Target, a bacterial TIGR03067 domain-containing protein: MHPSRRGVMHWLTPVLSGCVLAWAQPAEAVQTKLQGTWTATKAERDGKAADDVVGHRLSVTGNRFQIQSQAGKSLYAGALRMHAGAKPTAIDFEHRQGALTGKAWKGIYVLDGDTLTICDNAANLAKTRPAAFAAKTGSGYVLITFKRTKP

Starting design, a 70-residue minibinder: MNAGKSAEEKLRRMIKVAEKSGDKEALKKLREIEEMYKKSGDAIKLLDALYDFIEKNAEFALKAGGGFFW

The two are predicted to dock like this:
């Protein structure tokens, strides 16, 4: 059935269902619509309101992120990775500066105009990537709603 | 906004972890932050102090299983 050369084409066509293989190329390609600065307006962590996160700013420049607290303290920075083809779209925060250097958050996001919603495993790094935009008790997930910050 | 409640819960949880782990140095630092907060009532200052503590004591925060970082 396969034409003679399975899986070589051009790389490993076959197992496109393996999102990991897709990430072998990325690319640091981060959607143009994510560029800019975002302010957290609502957050839930592990089933409870996480108002300590409200007012934090996420800045995306190219494939890099920076996160500041409400008071302007630089907390984290690093690289963003996107997993093309994943549903919901997957995003990783690979930390290169700050308290979590060398660690990563694994998440999903959805963007609707000036509203960015992210759910990730930052409350328990041992958890796998969330499959839905929910941060129930015991999940280890954080669900954050951002609004684009005007320049 | 109710950042004070979340920040207080973050402090309380860190103190509990320090007590359970027997980390006397971490516990002393957290109690000092608690006293500062009791006097000021300033939730933003509390949160910044906790982030500073986490930055300087990241291995303690990682031992606690996350939840303090984001």

All structures and binding effects described here are computed, not measured.

In the starting model, the binder's last residue, W70, sits in a mostly hydrophobic pocket of target V53, H56, I67, W105, A122, V142, I144 and F146, and hydrogen-bonds to target D120. Binder F69 lies against target Y76, A99 and L100. The binder's first helix faces the acidic target residues D51 and D52, while its third helix meets target H56, S69, K73 and L75.

## Mutant 1: M1E+G66L+F69R

M1E+G66L+F69R is predicted to weaken binding severely. Binder M1 had rested on target V54, G66 had grazed target A123, and F69 had covered a nonpolar patch. Arginine plausibly suits that patch poorly, but the mutant cannot be placed reliably and the changes cannot be separated. The start remains the running best.

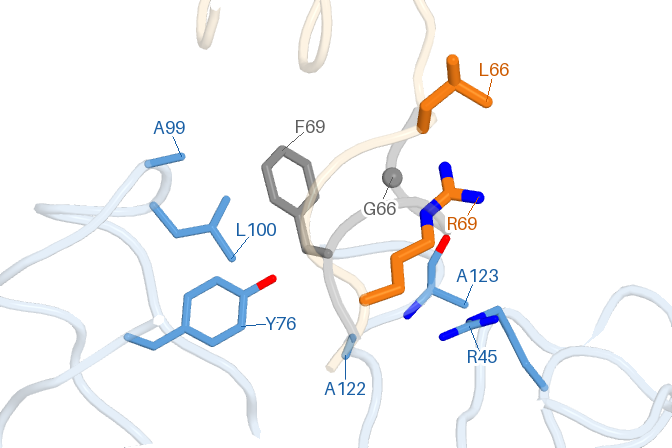
F69R and G66L near target Y76, A99, L100 and A123, with old side chains gray, new ones orange and target residues blue. These views use one predicted model apiece and draw its polar contacts as dashes; the discussion ignores those that don't recur across predictions.

## Mutant 2: S6A+G67E

S6A+G67E is expected to help and becomes the running best. In the first helix, alanine gives up serine's hydrogen bond to the target D51 backbone but still fits against target D51 and D52. In the tail, position 67 switches its backbone hydrogen bond from target A123 to R45, whose positive charge may suit a nearby glutamate. Binder I44 and D48 also gain contact with target A71 and K73, respectively. Either change could be responsible.

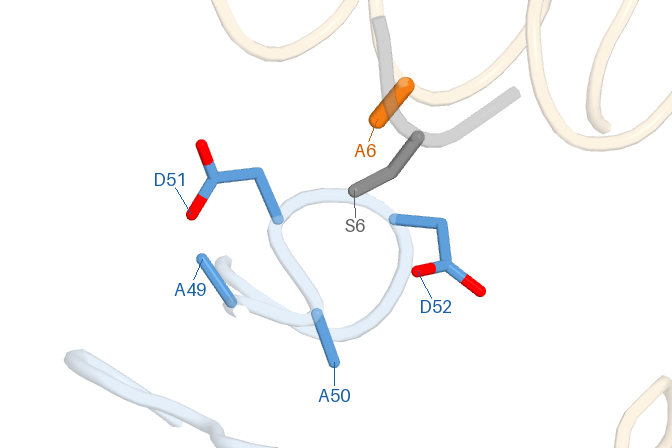
S6A beside target D51 and D52.

## Mutant 3: A6R+Y51W+D52A

With A6R+Y51W+D52A, computed binding goes down sharply. Binder R6 reaches target Q70 but leaves target D52. In the third helix, tryptophan keeps tyrosine's packing without its hydrogen bond to target H56, and alanine removes a salt bridge to target K73. The lost polar contacts may contribute.

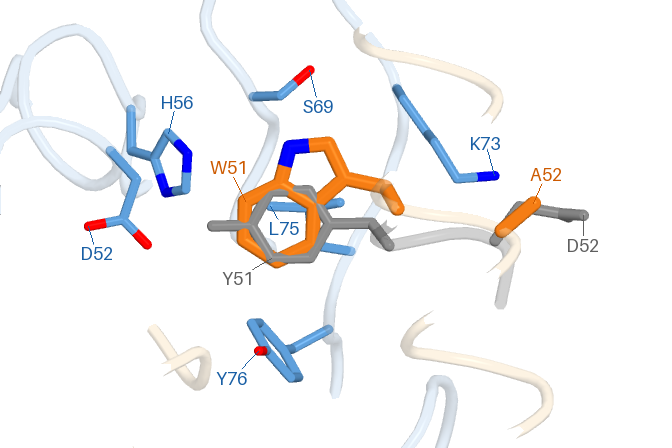
Y51W and D52A near target H56, K73 and L75.

## Mutant 4: A6I+K10Q+L62T

A6I+K10Q+L62T scores far below the running best. Isoleucine adds contact with target A50, but glutamine loses the salt bridge to target D52, and threonine in the fourth helix comes away from target K103. The binder shifts, perhaps because of the added bulk at position 6 or the missing charge pair.

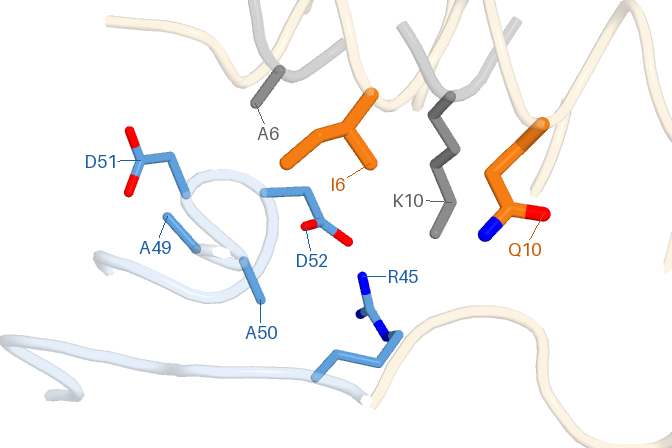
A6I and K10Q near target A50, D51 and D52.

## Mutant 5: A58K+W70F

A58K+W70F is predicted to destabilize the complex greatly, leaving no dependable binding mode. Binder A58 had only brushed target A99, so the pocket change is the likelier cause. Phenylalanine is smaller than tryptophan and has no side-chain donor for target D120.

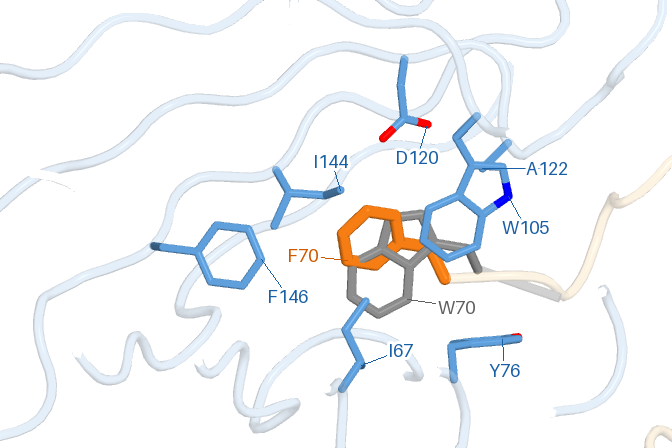
W70F among target I67, W105, D120 and F146.

## Mutant 6: E67R+W70V

E67R+W70V is expected to hurt badly, and the binder's placement is again uncertain. Valine is probably too short to fill the pocket, and its side chain cannot hydrogen-bond to target D120. Arginine also puts a positive charge where the binder backbone had bonded to target R45.

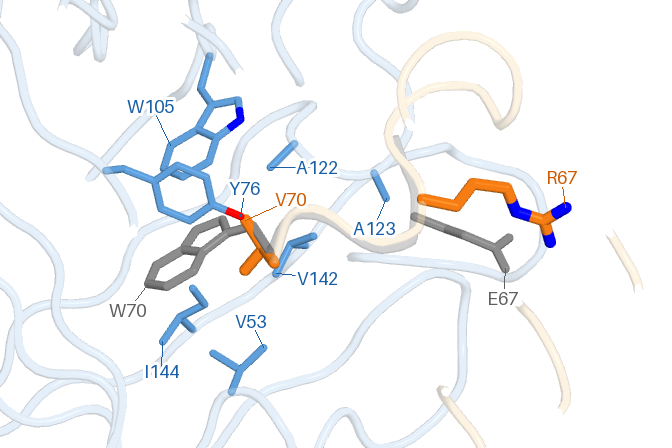
W70V and E67R with target V53, W105, A122 and A123.

## Mutant 7: A3V+K16E+A26L

A3V+K16E+A26L scores above the running best and replaces it. Binder V3 makes glancing contact with target D51 and Q70, where alanine had no consistent partner, and the neighbouring N2 gains a backbone hydrogen bond to target D51. Binder positions 16 and 26 have no lasting target contact before or after, so the interface explains little of the gain.

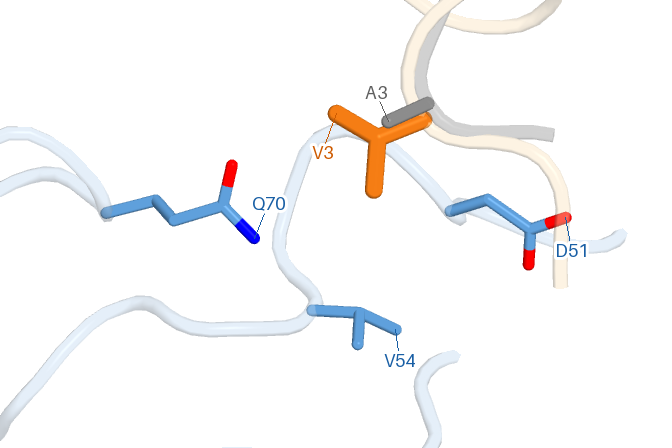
A3V near target D51, V54 and Q70.

## Mutant 8: K10N+W70Y

K10N+W70Y is predicted to weaken binding considerably. Tyrosine stays in the pocket and bonds to target D120, but no longer reaches target F146. Asparagine reduces the salt bridge with target D52 to a hydrogen bond. Poorer pocket filling, weaker charge pairing or both may be at work.

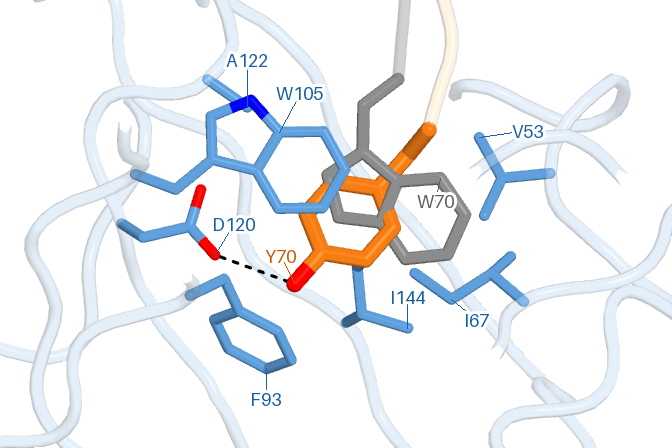
W70Y among target V53, I67, W105 and D120.

## Mutant 9: K10S+E67R

For K10S+E67R, computed binding goes down steeply. Serine loses the salt bridge to target D52. Arginine keeps the backbone hydrogen bond to target R45 but lays its own positive side chain against that residue. Both changes appear to worsen the charge match.

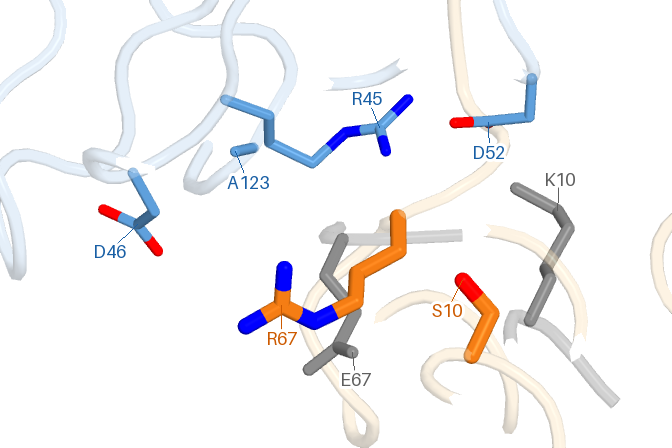
E67R and K10S near target R45 and D52.

## Mutant 10: A6E+E67F

A6E+E67F is expected to hurt a great deal. Where alanine fitted against the acidic pair, glutamate brings a negative charge close to target D52, probably causing repulsion. With phenylalanine, position 67 loses its backbone bond to target R45 and finds no stable replacement.

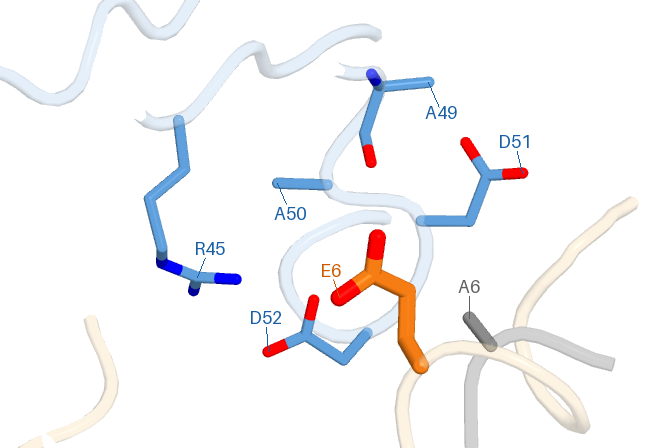
A6E beside target D51 and D52.

## Mutant 11: I44K+E67Y

I44K+E67Y scores far below the running best. In the third helix, lysine gives up isoleucine's contact with target A71 and only skims target Q70. Tyrosine leans on target R45 without the backbone bond. Binder W70 also loses target D120 and F146, suggesting that changes elsewhere can disturb its seating.

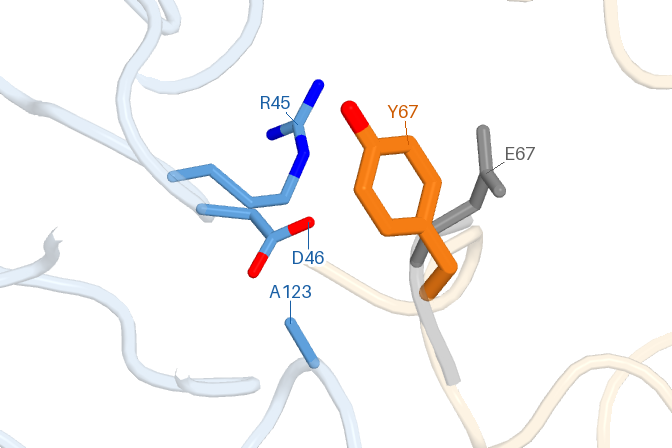
E67Y near target R45, D46 and A123.

## Mutant 12: G4S+D52S

G4S+D52S is predicted to strengthen binding, and both changes are carried forward. Binder position 4 has no regular target contact either way. Binder S52 hydrogen-bonds to target K73 in place of a salt bridge, while binder E55 still supplies an opposite charge. Binder I44 gains contact with target Q70, and Y51 gains a hydrogen bond to the target D52 backbone. The benefit may come from better seating of the third helix, though neither change is tested alone.

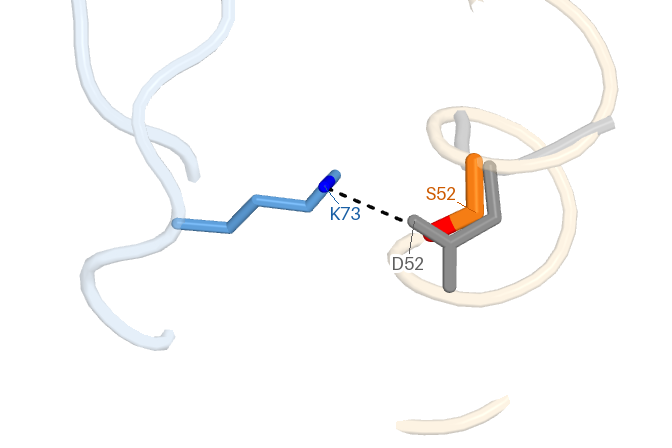
D52S beside target K73.

## Mutant 13: Y51D+E67F

Y51D+E67F is predicted to destabilize the complex. Aspartate still touches target K73 and L75 but loses tyrosine's hydrogen bonds to target H56 and D52, presumably for lack of reach. Binder F67 keeps the backbone bond to target R45 here, which points tentatively to position 51.

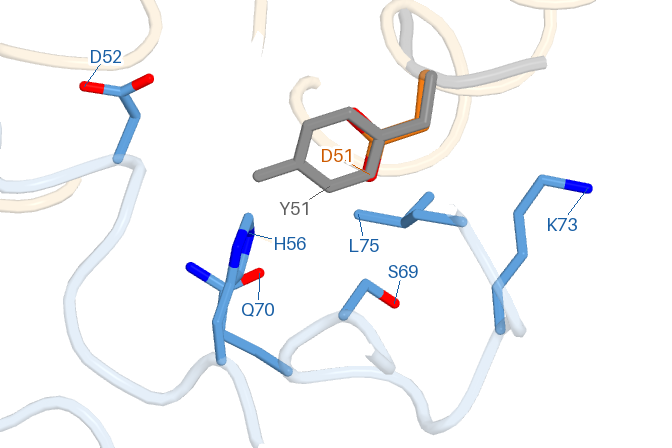
Y51D among target D52, H56, K73 and L75.

## Mutant 14: Y51F+W70K

With Y51F+W70K, computed binding goes down. Phenylalanine stays against target H56 and L75, but the hydrogen bonds disappear with the hydroxyl. Lysine forms a salt bridge with target D120 while leaving target V53, I67 and F146 uncovered. That charge pair may partly offset the lost packing.

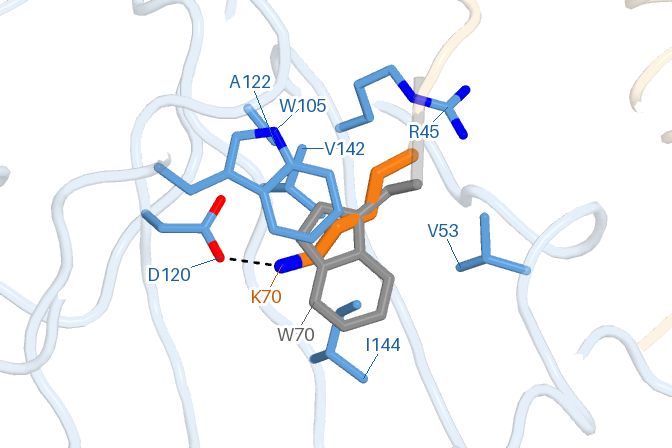
W70K among target V53, W105, D120 and I144.

## Mutant 15: L47R+D48G+E67R

L47R+D48G+E67R is expected to hurt severely, and no trustworthy bound model emerges. Binder L47 had rested against target D52, D48 had hydrogen-bonded to target S69, and E67 had held target R45 through its backbone. Glycine may loosen the third helix, and the added positive charge may disagree with target K73 and R45.

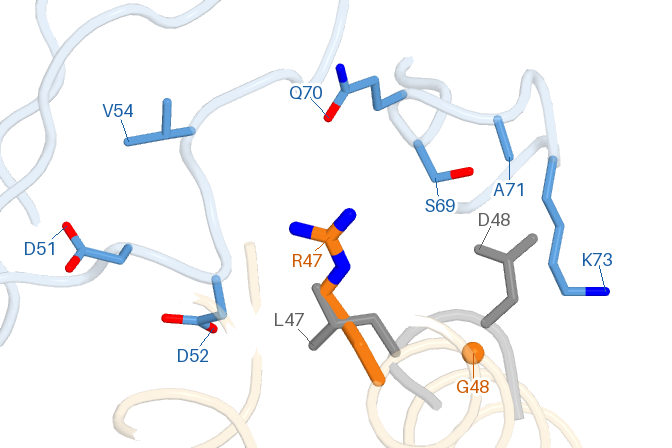
L47R and D48G near target D52, S69 and K73.

## Mutant 16: I44T+G65F+F69M

I44T+G65F+F69M is predicted to weaken binding greatly. Threonine keeps target A71 but loses Q70, and F65 gives up glycine's faint contact with target A123 and N124. Methionine retains phenylalanine's contacts with target R45 and L100. These small local differences hardly explain the drop, although binder Y51 also loses its hydrogen bonds.

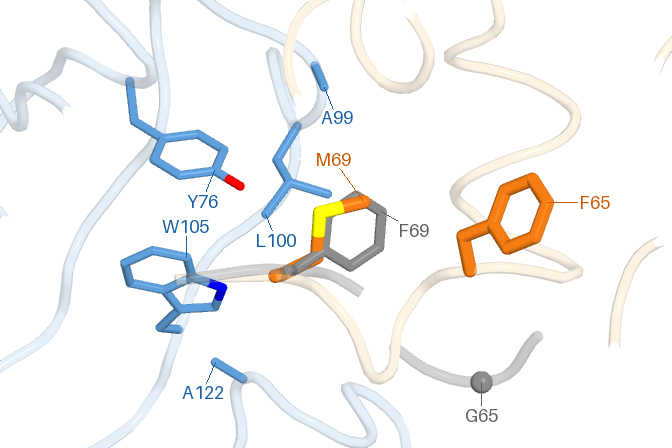
F69M and G65F near target Y76, A99 and L100.

## Mutant 17: A6E+A58S+E67F

A6E+A58S+E67F scores far below the running best. Glutamate replaces alanine's snug fit with a like charge near target D52. Serine brushes target A99 much as alanine did, and F67 keeps the backbone bond to target R45. Repulsion at position 6 is a plausible cause, but it is not isolated.

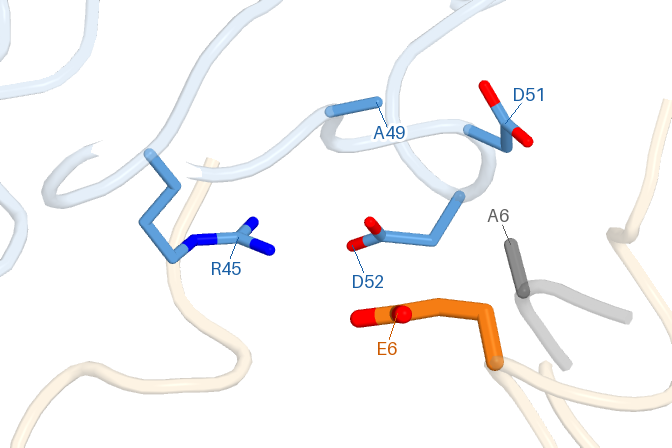
A6E near target R45, D51 and D52.

## Final design

The best design carries A3V+G4S+S6A+K16E+A26L+D52S+G67E, from mutants 2, 7 and 12. Its computed binding is far above that of the start, and its interface is predicted with confidence.

Final sequence: MNVSKAAEEKLRRMIEVAEKSGDKELLKKLREIEEMYKKSGDAIKLLDALYSFIEKNAEFALKAGGEFFW

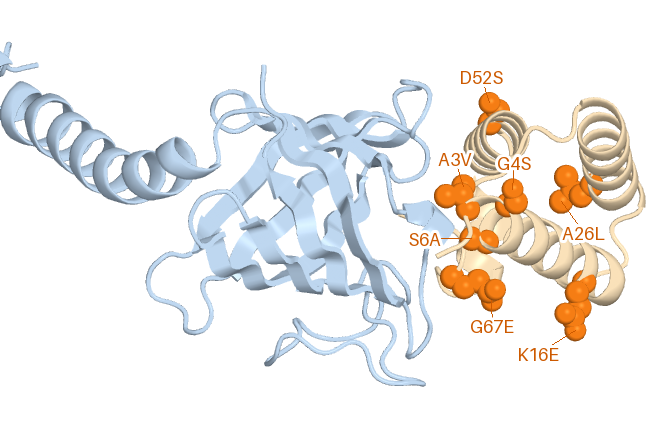
The final complex, with the target pale blue, the binder pale orange and side chains that differ from the start as orange spheres.

## What this target wants

The predictions favor tryptophan at binder position 70, where it both fills the hydrophobic pocket and donates a hydrogen bond to target D120. Beside it, they favor phenylalanine at 69 against target L100 and glutamate at 67 near target R45. In the third helix, binder Y51 combines ring packing with hydrogen bonding, I44 and L47 add nonpolar contact, and the acidic or small polar D48, S52 and E55 surround target K73. Facing target D51 and D52, the preferred side chains are a small one at binder position 6 and a positive one at 10.

The predictions disfavor replacing binder W70, F69, Y51 or K10, placing bulk or negative charge at 6, and putting arginine or an aromatic ring at 67. Every mutant combines several changes, so each of these preferences is an inference.